Side-chain replacements in an antibody Fv designed against NusA

The target was the probable transcription termination protein NusA from Halococcus morrhuae, possibly a single domain of it: MRVTLSDTALRHIALFEDVTGASAVDCLVDDDRVCFLVATGEMSDAIGPDGTTVEQVEERLDKRVSLVENADTAELFVANALAPAVVHNVTISENASTVAYAEVDRADTGVAIGRDGETIETARRLAERQFDIDDIELA

The starting Fv, with VH and VL each numbered sequentially: VH: EVQLVQSGAEVKKPGSSVKVSCKASGGTFSRYAIGWVRQAPGQGLEWMGGIIPILGRADYAQKFQGRVTITADESTTTAYMELSGLTSDDTAVYYCARDYYGSGFDYWGQGTTVTVSS VL: EIVLTQSPDFQSVTPKEKVTITCRASQRIGSYLHWYQQKPDQPPKLLIKYASQSISGVPSRFSGSGSGTDFTLTINGLEAEDAGTYYCHQSYSHPWTFGPGTKVDIK

Computed backbone of the complex, before any changes:
């Protein structure tokens, strides 16, 4: 699915790609943070040794940066978006709406939600944009 | 090698319009922005606007909004800038330049001198 | 609109010496700041992108630093061919703007 990128998102992607050598397929821009959807298999390039490369991106943007690895299937995508929480399984239900049910390790429910719900909301935004998933429910 | 080749110098009367072309070769056209920057005699650089051909959306500096139109033709890899309602203050060299999403203008055209005189 | 200022307006410098040019933005722009050299009757040439990143084919004597609002272009060991006018440029938000320029002459 093709997503619409704002001018700011496009500029941040270009900077990200120039600094890291990795490709980004989407970018969510908020006031104090940016989330890049990194091309499959390129997370290690984006992060760099001991996180030094992504730290350079943070310095250049003057914003916090989070990274999500892209995936070809909705199930793997949802699991990736909730990382580092351990996800045992993802089931997609397509009834009146499309909902992803993610079975998260009980110890990791807080990690999957994130501070002020930041992680789960970012996951929902990316899943809606990339796979037309209407919601993510933690099971 | 990437090259940007602009149309030739023009002499215009006040109130008329000018349309400058910028032909790109030697690289990818559709994903790179073409920006337009002008320089009045003895003055600095002034960004007028730009377009990303694949997106088809042009953005303009507020100063030129309503007078400038920037377009691109992917089939000929050519961008155009048209400035209307010319006055003597529009006498300048007009440059096109290539940009990748705000990474800096890495290739520049040779410039097109536009002289507005009565 | 983001205003860029440059200092100094003009420098006359002996060859082999260090040149320092500063650019200040009216608001924080991260590292969305680029440097150009323009020689008489030529288009500008990109020297440094994103405040500090080198450009292939640009001599290593050119370097940039800074982020946020304060940026510096340094020419470490000026050569005769470096005479010209130097501009900073911000691409943080539209309208994109340039600094007023710094003219560098060779003594």
């Amino acid at each position: 699915m093709r997503v619409t990128l704002s001018d700011t998102a496009l500029r941040h992607i270009a900077l990200f790609e120039d600094v890291t050598g990795a490709s980004a397929v989407d970018c969510l821009v908020d006031d104090d943070r940016v989330c890049f959807l990194v091309a499959t298999g390129e997370m290690s390039d984006a992060i760099g040794p001991d996180g030094t490369t992504v730290e350079q991106v943070e310095e250049r943007l003057d914003k916090r940066v989070s990274l999500v690895e892209n995936a070809d299937t909705a199930e793997l995508f949802v699991a990736n978006a909730l990382a580092p929480a351990v996800v045992h399984n993802v089931t997609i239900s397509e009834n009146a709406s499309t909902v992803a049910y993610a079975e998260v390790d009980r110890a990791d429910t807080g990690v999957a939600i994130g501070r002020d719900g930041e992680t789960i909301e970012t996951a929902r935004r990316l899943a809606e944009r990339q796979f037309d998933i209407d919601d993510i429910e933690l099971a | 090698e990437v090259q940007l080749v602009q149309s030739g110098a023009e002499v215009k009367k006040p109130g008329s319009s000018v349309k400058v072309s910028c032909k790109a070769s030697g690289g990818t056209f559709s994903r790179y922005a073409i920006g337009w920057v002008r320089q009045a005699p003895g003055q600095g650089l002034e960004w007028m606007g730009g377009i990303i051909p694949i997106l088809g959306r042009a953005d303009y500096a507020q100063k030129f909004q309503g007078r400038v139109t920037i377009t691109a033709d992917e089939s000929t890899t050519t961008a155009y800038m048209e400035l209307s309602g010319l006055t003597s203050d529009d006498t300048a060299v007009y440059y096109c330049a290539r940009d990748y999403y705000g990474s800096g203008f890495d290739y520049w055209g040779q410039g097109t001198t536009v002289t507005v005189s009565s | 609109e983001i205003v860029l200022t440059q200092s100094p307006d003009f420098q006359s410098v002996t060859p082999k010496e260090k040149v320092t040019i500063t650019c200040r933005a009216s608001q924080r722009i991260g590292s969305y700041l680029h440097w150009y050299q323009q020689k008489p009757d030529q288009p500008p040439k990109l020297l440094i992108k994103y405040a500090s990143q080198s450009i292939s084919g640009v001599p290593s004597r050119f370097s940039g630093s800074g982020s946020g609002t304060d940026f510096t272009l340094t020419i470490n060991g000026l050569e005769a061919e470096d005479a010209g006018t130097y501009y900073c440029h911000q691409s943080y938000s539209h309208p994109w703007t340039f600094g007023p320029g710094t003219k560098v002459d060779i003594k």

All structures and binding effects described here were computed, and would need to be confirmed by experiment.

The first trial combined VL S93E and VL H94L, both in CDR-L3. The double mutant was predicted to bind just as poorly as the starting design. Neither Fv could be placed on the target with confidence, so there were no old or new contacts to compare, and the starting sequence remained the best design so far.

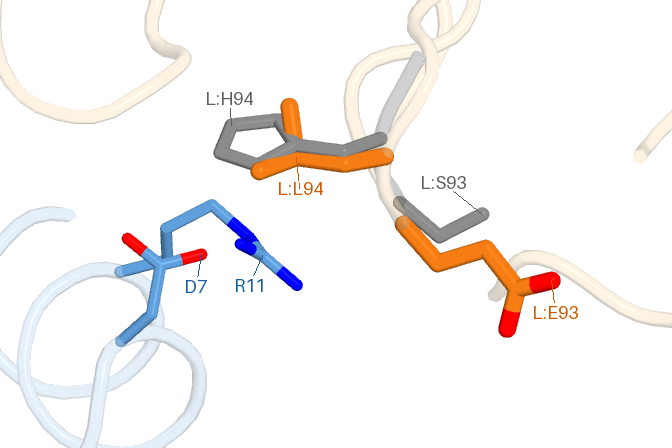
VL S93E and VL H94L are shown with target Asp7 and Arg11, with old side chains in gray, new ones in orange and target residues in blue. The close-ups each come from a single predicted structure, whose polar contacts are dashed; the description keeps to bonds found in a majority of the models.

The second trial paired VL H94L with VL Q53E in CDR-L2. In the prediction, this pair appeared inconsequential for binding. Exchanging an amide for a carboxylate alongside the new leucine still left the Fv without a defined binding mode, and neither replacement was kept.

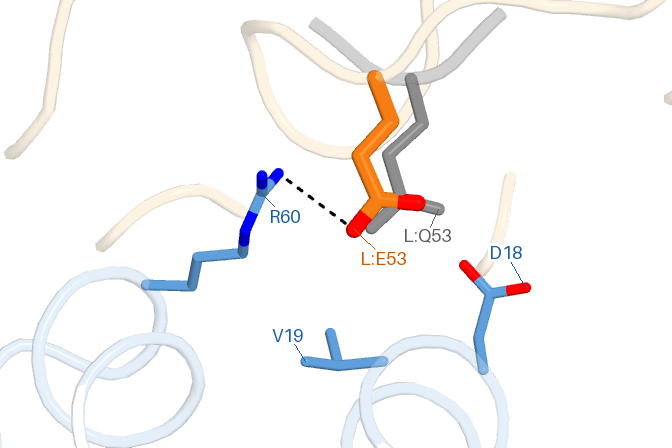
VL Q53E is shown with target Asp18, Val19 and Arg60.

The third trial joined VL H94L to VH I54D in CDR-H2. Versus the best design so far, this variant was predicted to be the stronger binder. The Fv now had a credible position on the target, yet neither VH Asp54 nor VL Leu94 made a persistent contact with it, so their contacts did not explain the gain. The leucine had not been enough in its earlier pairings, but the aspartate had not been tested alone. Both were carried forward.

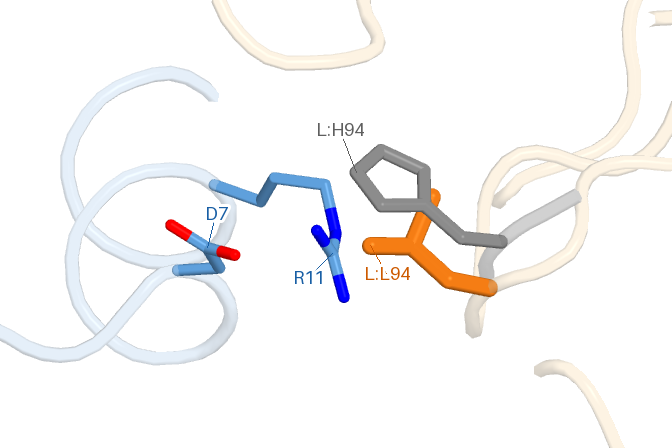
VL H94L is shown with target Asp7 and Arg11.

The fourth trial made two replacements in CDR-H2, the reversion VH D54I and VH D59H. The takeaway was that predicted binding deteriorated. VH Asp59 had been sitting close to target Asp7, and a histidine might have been expected to relieve that meeting of negative charges. Instead the placement of the Fv became uncertain again. The loss could have come from either position, and both aspartates stayed.

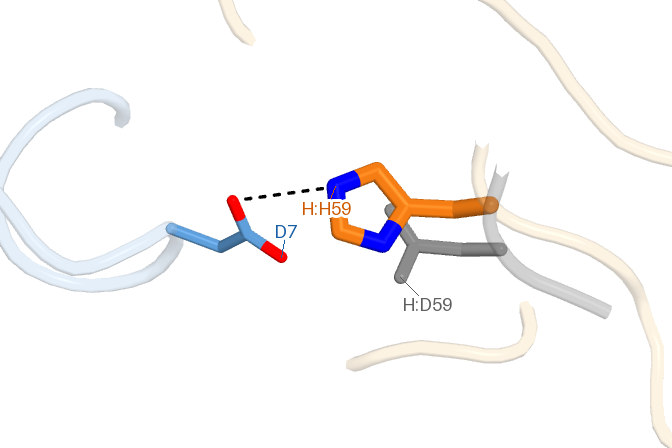
VH D59H is shown with target Asp7.

The fifth trial introduced VH A33N in CDR-H1 together with VL S52D and VL Q53K in CDR-L2. This mutant was expected to bind the target far more avidly than the best design so far. VL Ser52 had only grazed target Arg60, whereas the aspartate formed a salt bridge with it. VL Gln53 had hydrogen-bonded to target Asp18 and Arg60; the lysine lay against both and made a salt bridge to Asp18, at the price of bringing its positive charge near Arg60. The backbone of VL Tyr50 also gained a hydrogen bond to that arginine, while VH position 33 had no lasting contact before or after. Better charge pairing along CDR-L2 was the likely explanation, although no single replacement could be credited. All three were kept.

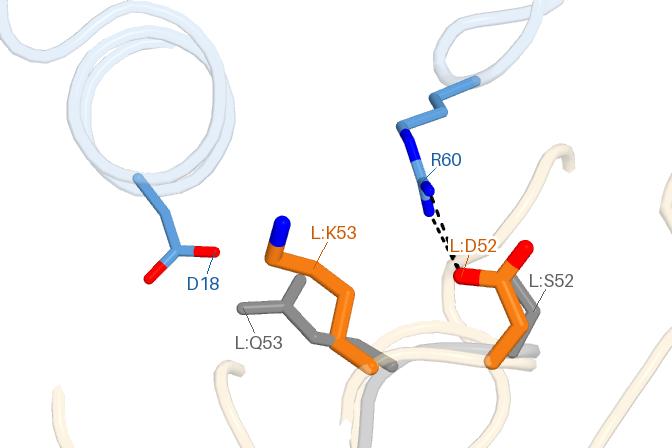
VL S52D and VL Q53K are shown with target Asp18 and Arg60.

The sixth trial tested VH D59Y alone. The replacement appeared severely detrimental to modelled binding. It removed the negative charge near target Asp7, but the complex no longer had a reliable geometry. Simply neutralizing this position was evidently not enough, and a bulky, rigid ring may have been hard to accommodate there. VH Asp59 was retained.

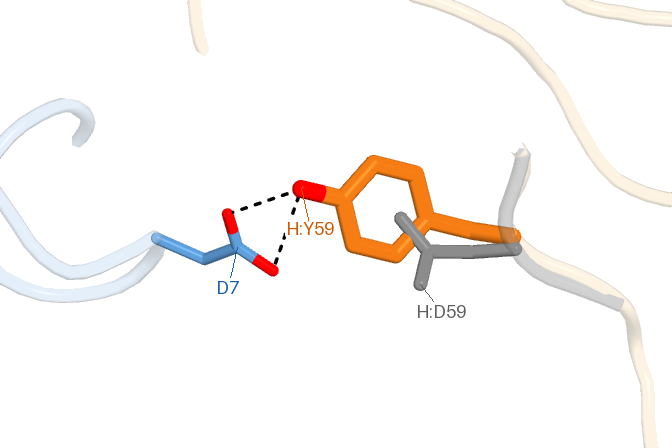
VH D59Y is shown with target Asp7.

The seventh trial was VL W96Y, in CDR-L3. Against the best design so far, the variant was computed to be about an equally good binder. Tryptophan and tyrosine each made only glancing contact with target Arg11. Elsewhere, VL Lys53 shifted its packing from target Arg60 to Val19, and target Arg11 lost both its packing with VL Tyr32 and its hydrogen bond to the backbone of VL Ser91. These rearrangements brought no clear net change, and the tryptophan stayed.

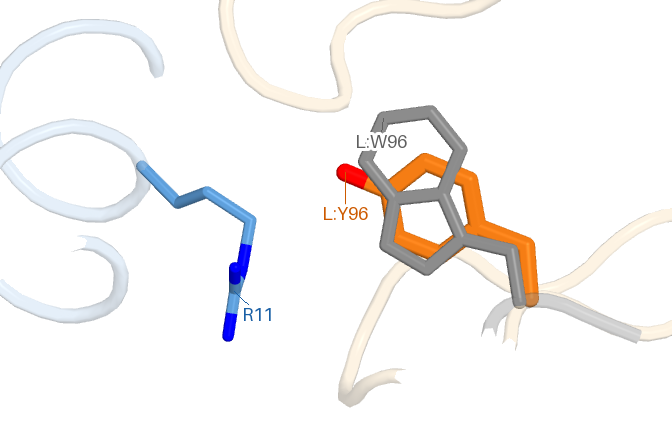
VL W96Y is shown with target Arg11.

The eighth trial put a smaller, polar residue at the same position with VL W96N. Here the upshot was that predicted binding improved. The tryptophan had brushed target Arg11, and the asparagine had no consistent contact with the target at all, so no new interaction accounted for the result. The asparagine was carried forward.

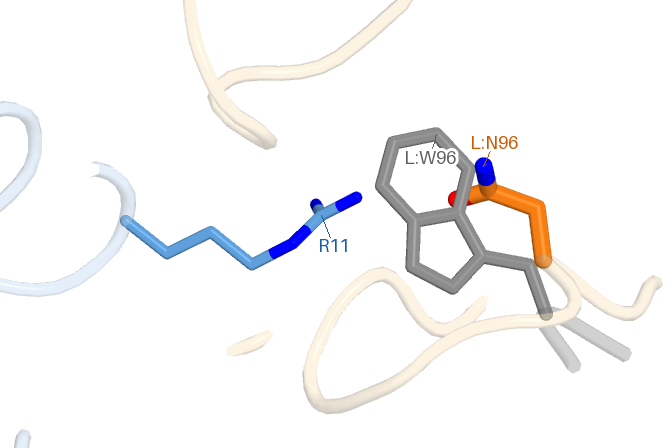
VL W96N is shown with target Arg11.

The ninth trial combined VH G50Y in CDR-H2 with the reversion VL K53Q. The mutant was expected to bind much less avidly than the best design so far. Where glycine had offered no stable contact, VH Tyr50 hydrogen-bonded to target Asp7. VH Ile52 and VL Leu94 also came to rest against that aspartate, VH Asp59 was no longer close to it, and VH Leu55 met target Leu10. In CDR-L2, however, VL Gln53 made only a hydrogen bond to target Asp18, in place of the lysine's salt bridge and packing, and VL Tyr50 lost its own packing against Asp18. The losses around Asp18 may have outweighed the gains around Asp7 in this background. Both replacements were dropped.

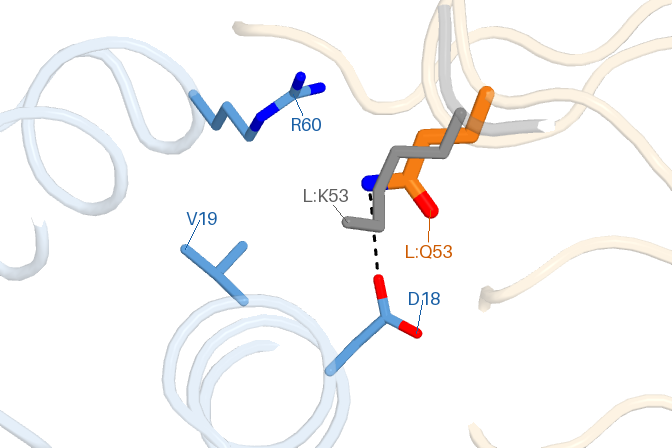
VL K53Q is shown with target Asp18, Val19 and Arg60.

The tenth trial returned to CDR-L3 with VL S93D and VL N96Y. The pair appeared slightly beneficial to computed binding. VL Ser93 had not engaged the target, but the aspartate formed a salt bridge with target Arg11, and the tyrosine restored a light touch on the same residue. A carboxylate is a natural partner for a guanidinium group, which made the salt bridge a plausible source of the small gain, though the two effects were not separated. Both replacements were kept.

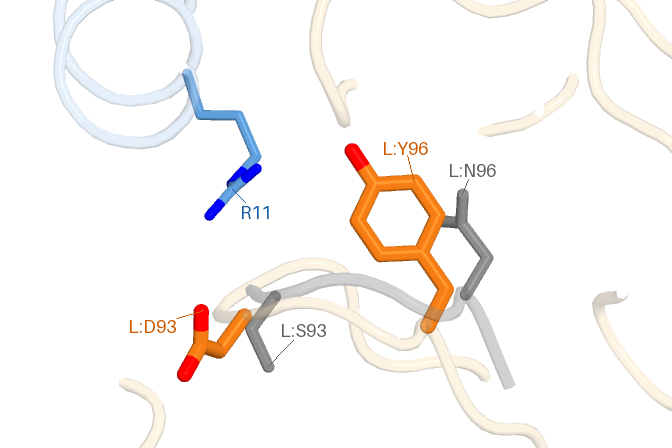
VL S93D and VL N96Y are shown with target Arg11.

The eleventh trial brought in VH R57Y, VL Y32N, VL D52E and VL S91E. Versus the best design so far, this variant was predicted to be much the weaker binder. Every residue replaced had been part of the interface. VH Arg57 in CDR-H2 had made a salt bridge to target Asp7, VL Asp52 another to target Arg60, and the backbone of VL Ser91 in CDR-L3 a hydrogen bond to target Arg11. VL Tyr32 in CDR-L1 had nestled among target Arg11, His12, Leu15 and Leu61, hydrogen-bonding to His12 and the backbone of Arg11, a surface that asparagine would struggle to cover. The variant could not be placed reliably, so the damage could not be apportioned, and none of the replacements was kept.

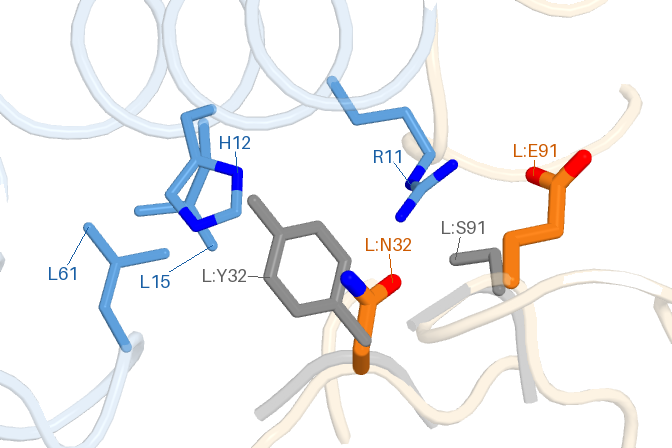
VL Y32N and VL S91E are shown with target Arg11, His12, Leu15 and Leu61.

The twelfth trial combined the reversions VH N33A, VH D54I and VL K53Q with VH G50Y and VL L94T. The takeaway for this set was that modelled binding improved. VH Tyr50 filled in where glycine had made no regular contact, lying against target Asp7 and hydrogen-bonding to both Asp7 and Arg11, and VH Arg57 gained a hydrogen bond to the backbone of target Leu5. VL Gln53 again gave up the salt bridge to target Asp18 for a hydrogen bond, but also removed a positive charge from beside target Arg60. VL Thr94 skimmed only target Arg11, where leucine had also skimmed Asp7, and VH positions 33 and 54 remained without persistent contacts.

VH G50Y and VL K53Q had fared badly together in the ninth trial, so their effect evidently depended on the surrounding sequence, perhaps on the altered CDR-L3. The whole set was carried forward.

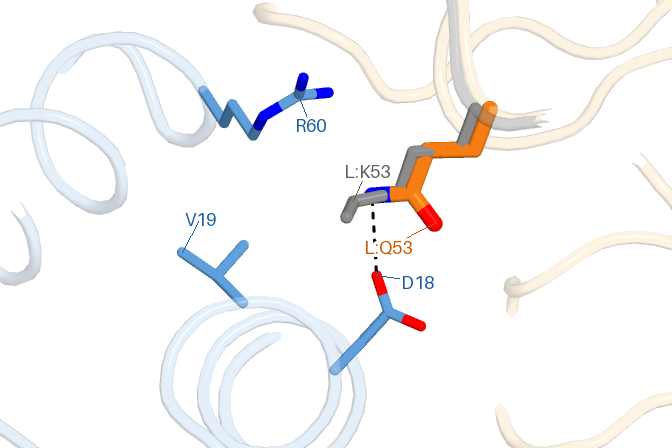
VL K53Q is shown with target Asp18, Val19 and Arg60.

The thirteenth trial was VH Y101E, in CDR-H3. The mutant was expected to bind far less avidly than the best design so far. The tyrosine had rested on target Leu10 and Arg11, whereas the glutamate lay against Leu10 and Ala14. VL Tyr32 lost its packing with target Arg11 and VH Arg57 its hydrogen bond to target Leu5, although VH Asp59 was no longer near target Asp7. This nonpolar patch of helix probably suited an aromatic ring much better than a carboxylate, which is costly to take out of water without a partner. The tyrosine stayed.

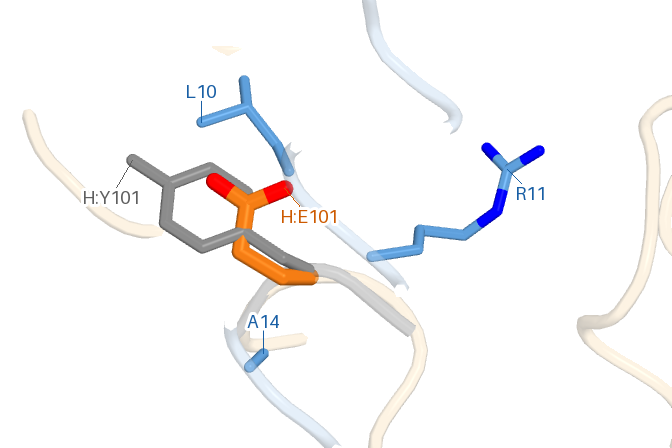
VH Y101E is shown with target Leu10, Arg11 and Ala14.

The fourteenth trial tested VH D59R. It appeared slightly beneficial to predicted binding. In place of an aspartate facing target Asp7, the arginine packed against that residue and formed a salt bridge with it, and VH Tyr100 gained a hydrogen bond to target Glu17. Unlike the histidine and tyrosine tried here earlier, arginine is both flexible and dependably positive, which may be why it suited the site. It was kept.

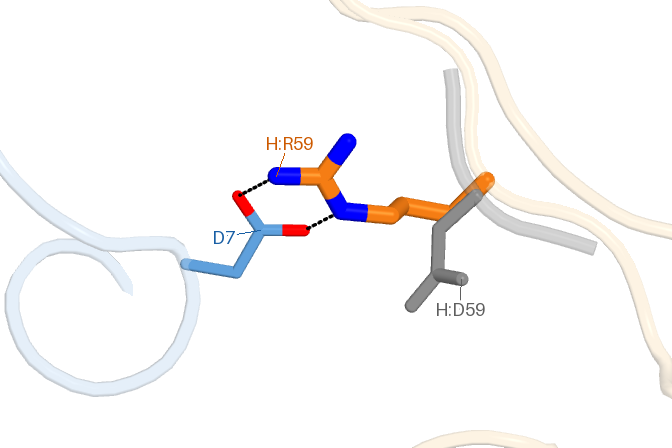
VH D59R is shown with target Asp7.

That variant was the best overall, with a confidently modelled interface and far better predicted binding than the start. It carried VH G50Y and D59R, and VL S52D, S93D, H94T and W96Y.

Its sequence was: VH: EVQLVQSGAEVKKPGSSVKVSCKASGGTFSRYAIGWVRQAPGQGLEWMGYIIPILGRARYAQKFQGRVTITADESTTTAYMELSGLTSDDTAVYYCARDYYGSGFDYWGQGTTVTVSS VL: EIVLTQSPDFQSVTPKEKVTITCRASQRIGSYLHWYQQKPDQPPKLLIKYADQSISGVPSRFSGSGSGTDFTLTINGLEAEDAGTYYCHQSYDTPYTFGPGTKVDIK

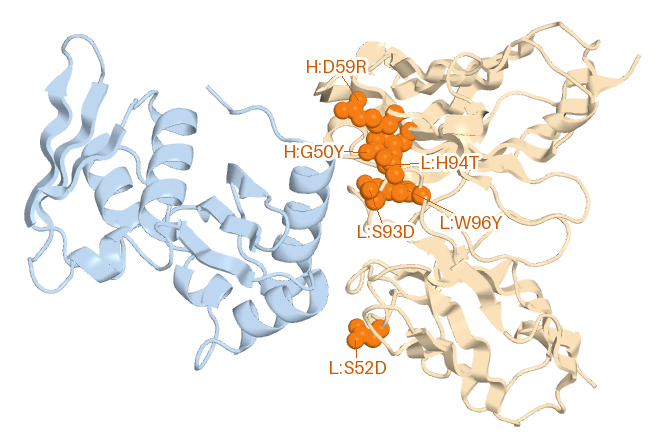
The whole final complex is shown with the target in pale blue, the Fv in pale orange and the side chains that differ from the start as orange spheres.

For this target, the predictions favored opposite charges facing its exposed charged residues. VH Arg57 and Arg59 paired with target Asp7, VL Asp93 with target Arg11, and VL Asp52 with target Arg60, while the unchanged VL Lys49 and Arg28 met target Asp18 and Asp62, respectively. At VL position 53, either lysine or glutamine could serve target Asp18, depending on the background.

They also favored tyrosines along the target's helices, where rings can pack and hydroxyls can hydrogen-bond. VL Tyr32 covered target Arg11, His12, Leu15 and Leu61, VL Tyr50 lay on target Leu15 and Asp18, and VH Tyr101 on target Leu10. VH Tyr100 met target Ala14 and Glu17, and VH Tyr50 reached target Asp7.

The predictions argued against a carboxylate at VH position 101, a tyrosine at VH position 59, and replacing several established contact residues at once. Because the same replacements appeared in both a large loss and a gain, they also favored judging each one within the full sequence that would carry it.